Mutating a minibinder against the lipoprotein LpqN

The target is LpqN, a lipoprotein from the Mycobacteriaceae: MDDPKAPAVKIPVPAGWSTVDKDKLPDYAFEALVYGAPEFAADPPNVVALWSKLSGQVDPRKILELAPGELRNLPNYVPTNAGEAGTLGGHPSYTLGGTFVRGGATRSIAQTTIEVPAPDGLYVLQLNFDGPVAASQVLAAATDEIDRGTTITDPSSS

The starting design is an 84-residue minibinder: NEEEEEEEEEEEILEMPRSLIDWAKEMLAEVGELEEELKEGGEGGEELKKKIRFLLFLIEIFIFAMLRFIPFFRAVYKAQYEDQ

Computed backbone of the complex, before any changes:
Amino acid sequence: MDDPKAPAVKIPVPAGWSTVDKDKLPDYAFEALVYGAPEFAADPPNVVALWSKLSGQVDPRKILELAPGELRNLPNYVPTNAGEAGTLGGHPSYTLGGTFVRGGATRSIAQTTIEVPAPDGLYVLQLNFDGPVAASQVLAAATDEIDRGTTITDPSSS
Amino acid sequence: NEEEEEEEEEEEILEMPRSLIDWAKEMLAEVGELEEELKEGGEGGEELKKKIRFLLFLIEIFIFAMLRFIPFFRAVYKAQYEDQ
């Protein structure tokens, strides 16, 4: 996010992970991480961090109420947890995870959705953790480290 | 009228944002350039194959994430509209 009115978000990079060059990211993505172990080279575990700004009157409770639907509607989704409301970087969040089937293969996925008020609107951040089910322990560790260590700073005064 | 508004909302929500389409085209153009370089048979063909696979992987993971992200905001928008 290069908007001076946007929150500044810093995602820790866990050991064994690396960032994707910023010039390779589409709009609405502000970070991506890839796990570099050779055993996953054909289908690396990954983190994709997305953002959107909602202008106008939005009930923030609706955002977190609807957020789980993205995963729960995936093909053959099986939750590994019931989902949990919490905070990330001092802001309301919702986290869930499970497995689903894509292209005949079972994948592990987790998502944390965060809502961050700002003077120009409500920012909604999504951290998406995805990979082959064989990488579920790697993904769980990265999810925990990133959810605990991500910082969100209000737009700089000046 | 009502049908036109509903169709416009549905088309907008189902369509990829223009910037995502442009990004995907740029990534695919880079893949195409690398594929032409690989056909020339020069040294470093294995590194070129790895780079091609990585770019295709990036396209896949971002498209997958965005295909979920866009309908989520449609659902938020609809919920607000129906409550009003």

The binder meets LpqN with two helices. Helix 2 lies across a sheet of target strands that presents Asn46, Val48, Leu50, Ser52, Val124 and Gln126, and it also reaches a target helix carrying Ile63, Leu66, Ala67 and Glu70. Helix 1 runs beside the target segment from Lys24 to Tyr28. The contact is largely hydrophobic, with salt bridges from binder Glu30, Glu60, Arg68 and Asp83 to target Lys24, Arg102, Glu70 and Lys62, respectively.

The structures and all effects on binding described here are computed, not measured. Every mutation is in the binder, and each mutant is built on and compared with the reference, the best design up to that point.

1. The first mutant combines F62Y, F72L and F73M, and the predicted effect is neutral. In helix 2, Phe62 lies against target Leu25, Pro26, Ala29, Ala32 and Val48. Tyrosine keeps Pro26 and Ala29 and exchanges the rest for Leu50. Leu72 holds target Leu66 and Ala67 but lets go of Ile63 and Glu70, while Met73 covers the same Ser52, Leu54 and Val124 as the phenylalanine did. The trio is tolerated, though opposing effects could be hidden within it. The starting design remains the reference.

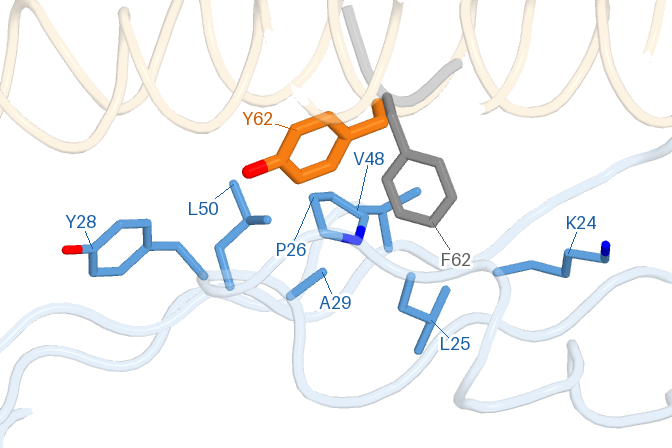
F62Y is shown near target Leu25, Pro26, Ala29, Val48 and Leu50, with the old side chain in gray, the new one in orange and target residues in blue. These views use one predicted model apiece and draw its polar contacts as dashes; only those that persist from model to model count as bonds in the text.

2. E26D has essentially no predicted effect. Neither glutamate nor aspartate at this helix 1 position makes a lasting contact with LpqN. The mutation shortens the side chain and keeps its charge, so it probably changes little that the target can sense.

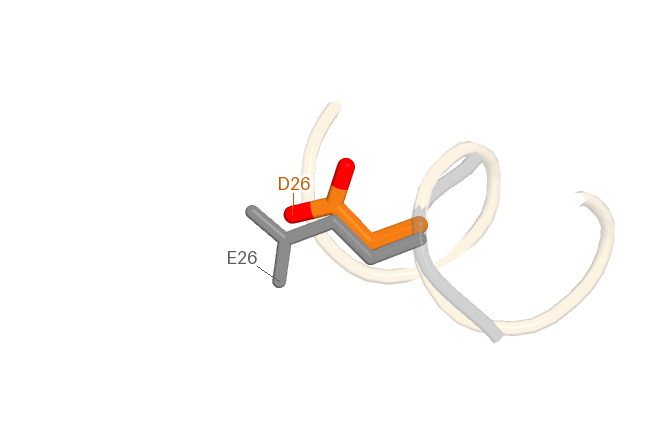
E26D is shown with no target residue near enough to draw.

3. For L58F, the predicted effect is negative. Leu58, in helix 2, rests on target Val20 and Lys24. Phenylalanine keeps both and adds Leu25, but binder Trp23 loses its own contact with Leu25, and binder Phe64 parts from target Ile109. The larger ring may be displacing a neighbor rather than filling empty space. Judge a new contact together with what is lost around it.

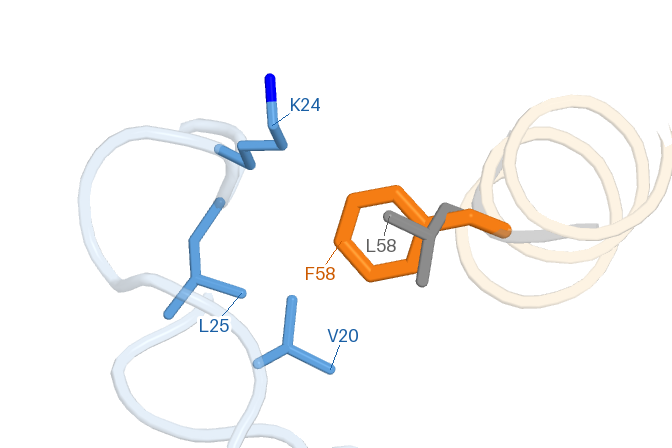
L58F is shown beside target Val20, Lys24 and Leu25.

4. With F72L alone, the predicted effect is positive. Phe72 spreads over Ile63, Leu66, Ala67 and Glu70 of the target helix, whereas leucine touches only Leu66 and Ala67. Elsewhere, binder Met16 reaches target Ser52, while binder Ser19 and Phe64 stop packing against target Asp27 and Arg102. These contacts do not readily explain the gain, although a smaller hydrophobic side chain may let the helices settle together more easily. The same mutation was part of the neutral first mutant, so its companions there may have offset it. F72L is carried forward in the new reference.

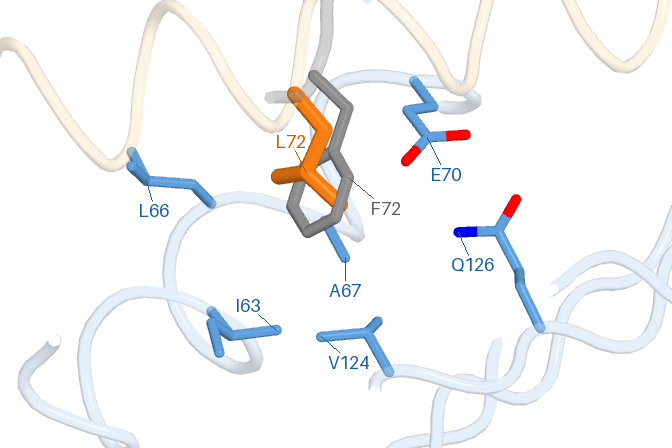
F72L is shown among target Ile63, Leu66, Ala67 and Glu70.

5. E5N leaves predicted binding about where it was. Position 5, near the start of helix 1, has no persistent target contact with either side chain. Binder Met16 loses target Tyr28 and Ser52, while binder Pro17 and Ser19 settle against Tyr28 and Asp27. Removing this negative charge seems to matter little.

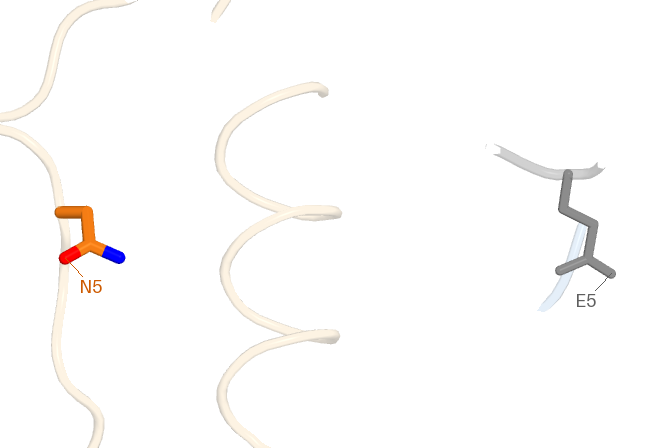
E5N is shown with the old binder laid onto the new pose and no target residue within drawing range.

6. The predicted effect of A75R is neutral. Ala75, in helix 2, only grazes target Leu66, and arginine is long enough to donate a hydrogen bond to that residue's backbone. Such a bond may gain little, because it competes with water and restrains a flexible side chain. The reference keeps its alanine.

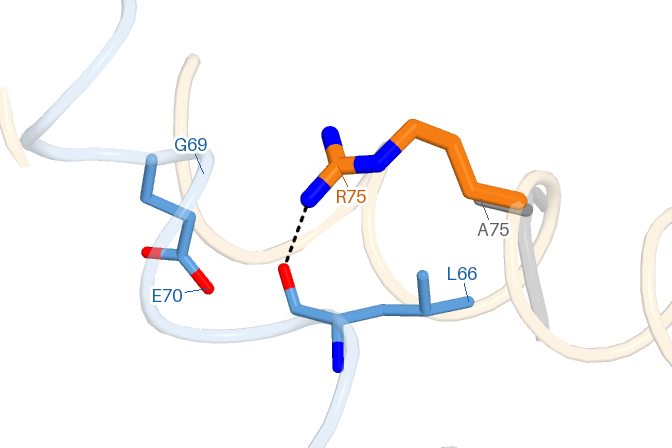
A75R is shown next to target Leu66, Gly69 and Glu70.

7. S19V makes no appreciable difference to predicted binding. Ser19, in helix 1, forms a hydrogen bond with target Asp27 and leans on Tyr28. Valine has no hydroxyl for that bond but packs against both residues. The exchange of a polar contact for a nonpolar one appears to be roughly even.

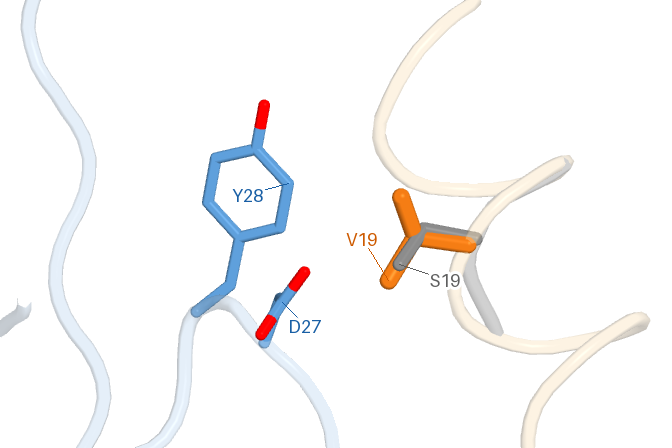
S19V is shown against target Asp27 and Tyr28.

8. W23D has a negative predicted effect. Trp23, a turn further along helix 1, covers target Leu25 and Pro26 and donates a hydrogen bond to the backbone of Lys24. Aspartate keeps Pro26 and finds a hydrogen bond to the backbone of Asp27, but it gives up Leu25 and Lys24 and puts its negative charge close to that of Asp27. Lost hydrophobic cover and charge repulsion are both likely to contribute.

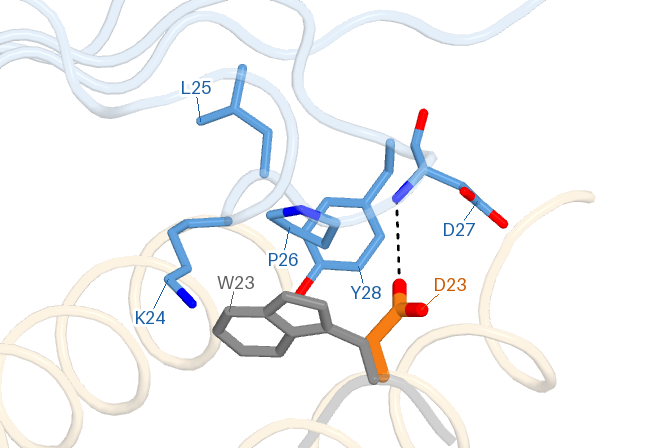
W23D is shown along the target segment from Lys24 to Tyr28.

9. The predicted effect of M66A is negative. From helix 2, Met66 spans Pro26 and Tyr28 in the target loop and Leu50 in the sheet. Alanine reaches only Tyr28. Binder Phe62 now touches Leu50, but this apparently cannot replace a long side chain that fills the space between loop and sheet.

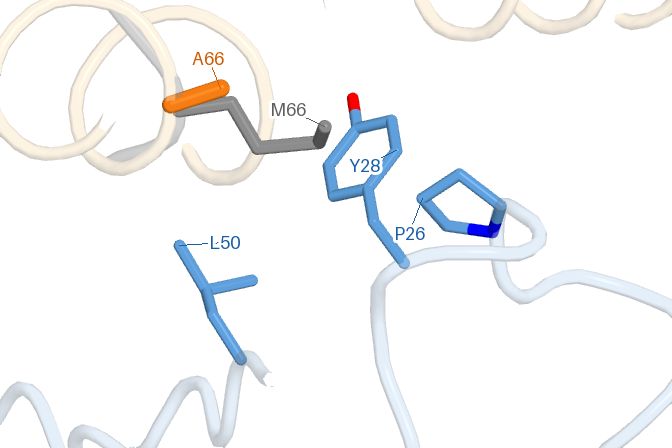
M66A is shown with target Pro26, Tyr28 and Leu50.

10. Together, M27K, F57S and F69I have a strongly negative predicted effect. Lys27 still lies against target Lys24, as the methionine did, but brings a like charge to it. Ser57 abandons the contacts that phenylalanine made with target Val34, Pro44 and Asn46. Phe69 sat on target Leu50, Trp51, Ser52, Val124 and Gln126, whereas the shorter, branched isoleucine only skims that area. Binder Leu55 and Leu58 also come away from Lys24. Thinner packing at several places is a plausible cause, but no single mutation can be blamed.

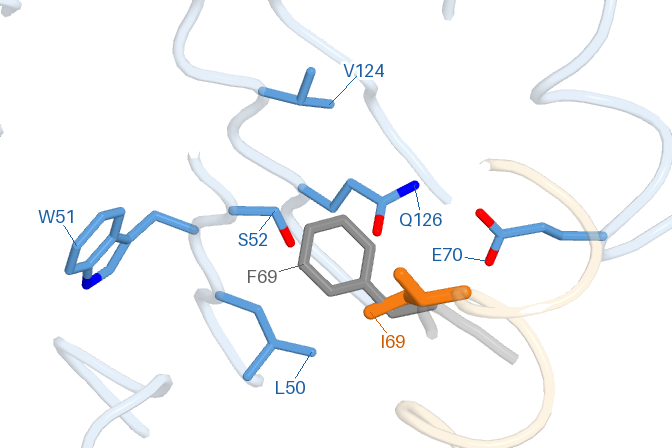
F69I is shown over target Leu50, Trp51, Ser52, Val124 and Gln126.

11. For A65Y, the predicted effect is negative and large. Ala65, in the middle of helix 2, sits directly on target Val48. Tyrosine extends to Leu50 and Asn128 as well, yet binder Ile61 loses target Asn46 and binder Met16 loses Tyr28 and Ser52. The likely reading is that the helix lies too close to the sheet here to fit a ring without shifting. A small residue at an interface does not always mark a cavity to fill.

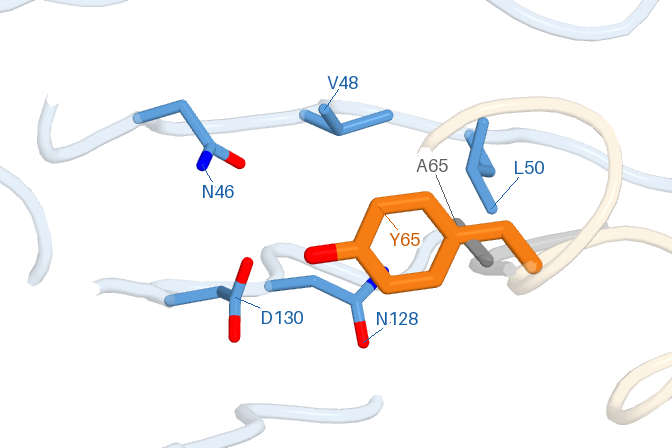
A65Y is shown near target Asn46, Val48, Leu50, Asn128 and Asp130.

12. The mutant carrying E12W, I61T and F69M shows little change in predicted binding. In helix 1, position 12 trades a hydrogen bond with target Ser55 for packing on Tyr28. Thr61 only brushes target Asn46 and Val48, which isoleucine covered, and Met69 retains just Leu50 from the phenylalanine's patch. Tryptophan, or new contacts from binder Phe54, Phe64 and Leu72, may compensate. In this combination Phe69 is replaceable, a caution against pinning the result of mutant 10 on the loss of that ring.

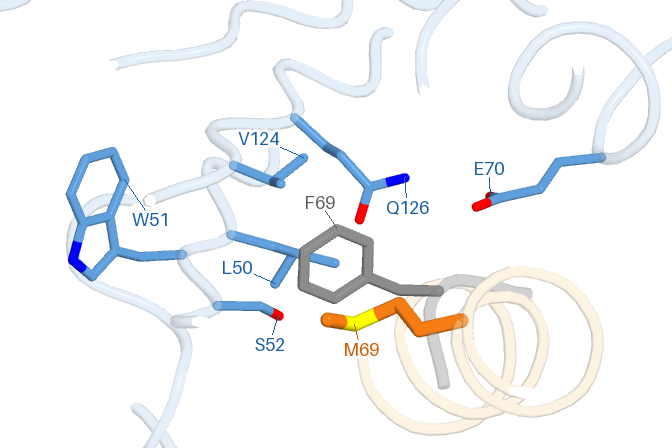
F69M is shown with target Leu50, Trp51, Ser52, Val124 and Gln126.

13. Combining S19V, F57M and V76I gives a neutral predicted effect. Val19 again replaces the hydrogen bond to target Asp27 with packing. Met57 keeps target Pro44 but loses Val34 and Asn46. Late in helix 2, Val76 touches only target Ile63, while isoleucine also reaches Leu54, Val58 and Leu66. A gain at one position could be masking a loss at another, or each change could simply be minor.

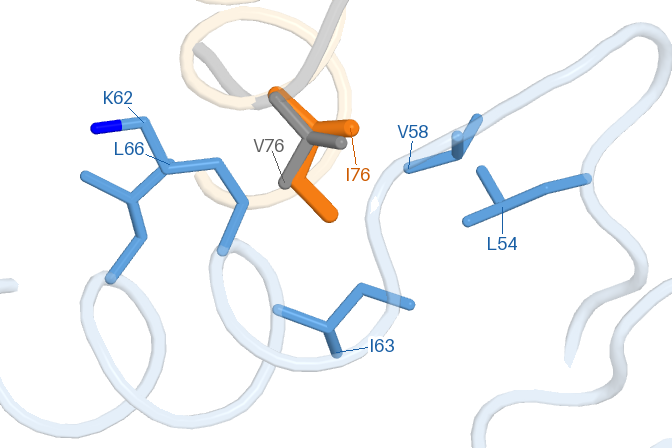
V76I is shown among target Leu54, Val58, Lys62, Ile63 and Leu66.

14. E12H, P71A and A79S together have a positive predicted effect. His12 forms a hydrogen bond with target Ser52, in place of the glutamate's bond with Ser55. Pro71 had no stable target contact, whereas alanine rests on Glu70. Ser79 lies against target Lys62, which Ala79 hardly reached. In addition, binder Ala65 meets target Asn128 and binder Arg68 gains a hydrogen bond to Gln111. Proline lacks the backbone hydrogen that helical bonding needs, so replacing it may make helix 2 more regular, but the credit cannot be divided among the mutations. All three enter the new reference.

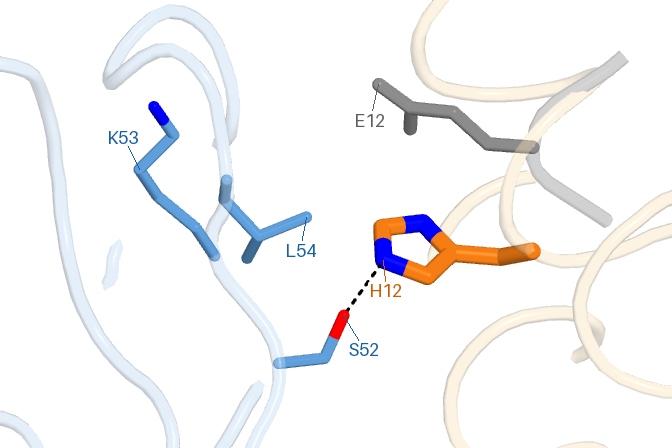
E12H is shown near target Ser52, Lys53 and Leu54, with the old binder laid onto the new pose.

15. With S19V, F64H and V76I, predicted binding is essentially unchanged. Val19 packs on target Asp27 and Tyr28, and Ile76 adds Leu54 and Val58 to its contact with Ile63. Phe64, in helix 2, occupies a hydrophobic patch of target Leu74, Phe100 and Ile109. The more polar histidine leaves that patch to pack and hydrogen-bond with Arg102. The recently gained contacts with target Asn128 and Gln111 disappear, so gains and losses may be cancelling. The reference stands.

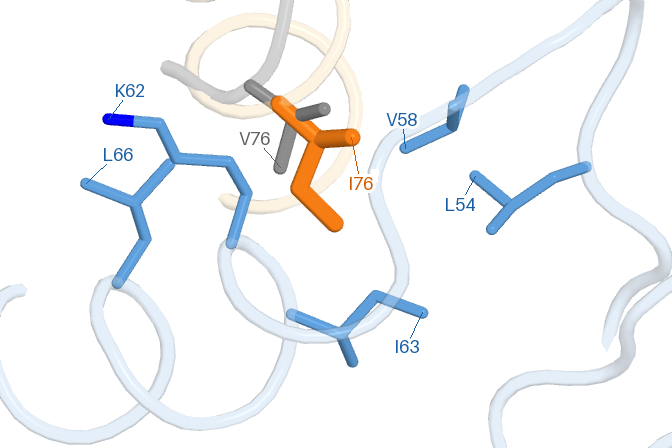
V76I is shown with target Leu54, Val58, Lys62 and Ile63 around it.

16. On its own, V76I has a neutral predicted effect. Isoleucine extends the valine's contact with target Ile63 to Leu54, Val58 and Leu66. Meanwhile binder Asp83 loses its salt bridge to target Lys62, and binder Ala65 loses Asn128. The extra methyl group appears to fit without bringing a net benefit, in keeping with the earlier mutants that carried it.

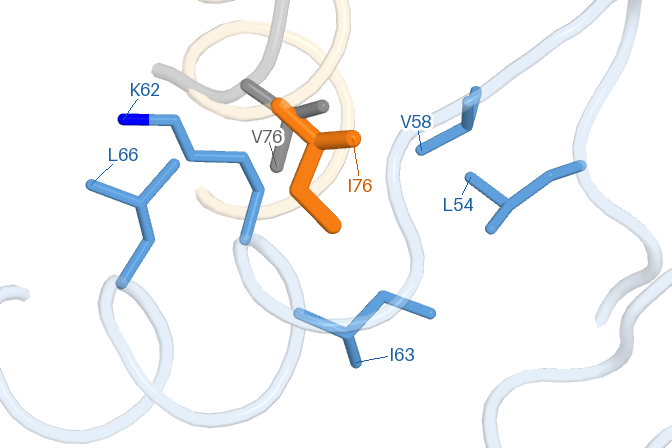
V76I is shown facing target Leu54, Val58, Ile63 and Leu66.

The best design overall is mutant 14, which carries E12H, P71A, F72L and A79S. Its predicted binding is far better than that of the starting design, and its interface is modelled with confidence.

The final sequence is: NEEEEEEEEEEHILEMPRSLIDWAKEMLAEVGELEEELKEGGEGGEELKKKIRFLLFLIEIFIFAMLRFIALFRAVYKSQYEDQ

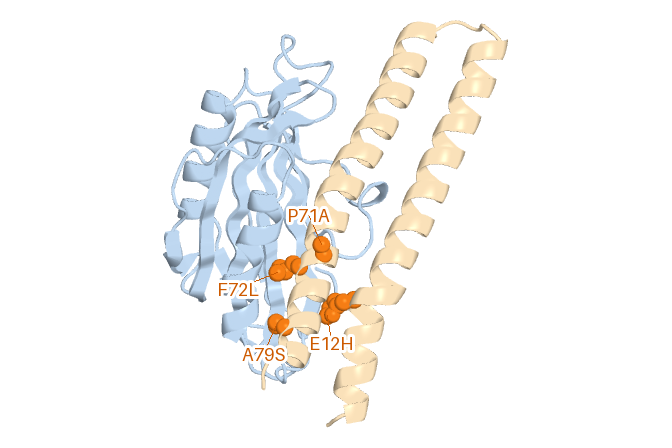
The whole final complex is shown with the target in pale blue, the binder in pale orange and the side chains that differ from the start as orange spheres.

Against LpqN, the predictions favor a hydrophobic helix whose side chains match the space available. On the binder, they favor a small residue at 65 over target Val48, a long nonpolar one at 66 between Pro26 and Leu50, and leucine over phenylalanine at both 58 and 72. Trp23 suits the target's Leu25 and Pro26. Phenylalanines at 57, 62, 64, 69 and 73 supply much of the remaining packing, although each could be replaced in some combination without a net predicted loss.

Around this core, the best design places binder Glu30, Glu60 and Asp83 opposite target Lys24, Arg102 and Lys62, and uses Arg68 for hydrogen bonds to target Gln111 and Asn128. His12, Ala71 and Ser79 are favored as a set, while positions 5, 19, 26, 75 and 76 are indifferent to the substitutions tried. The predictions argue against a bulky ring at 65, trimming 66 to alanine, an acid at 23 beside target Asp27, and combining smaller side chains at 57 and 69 with a lysine next to target Lys24.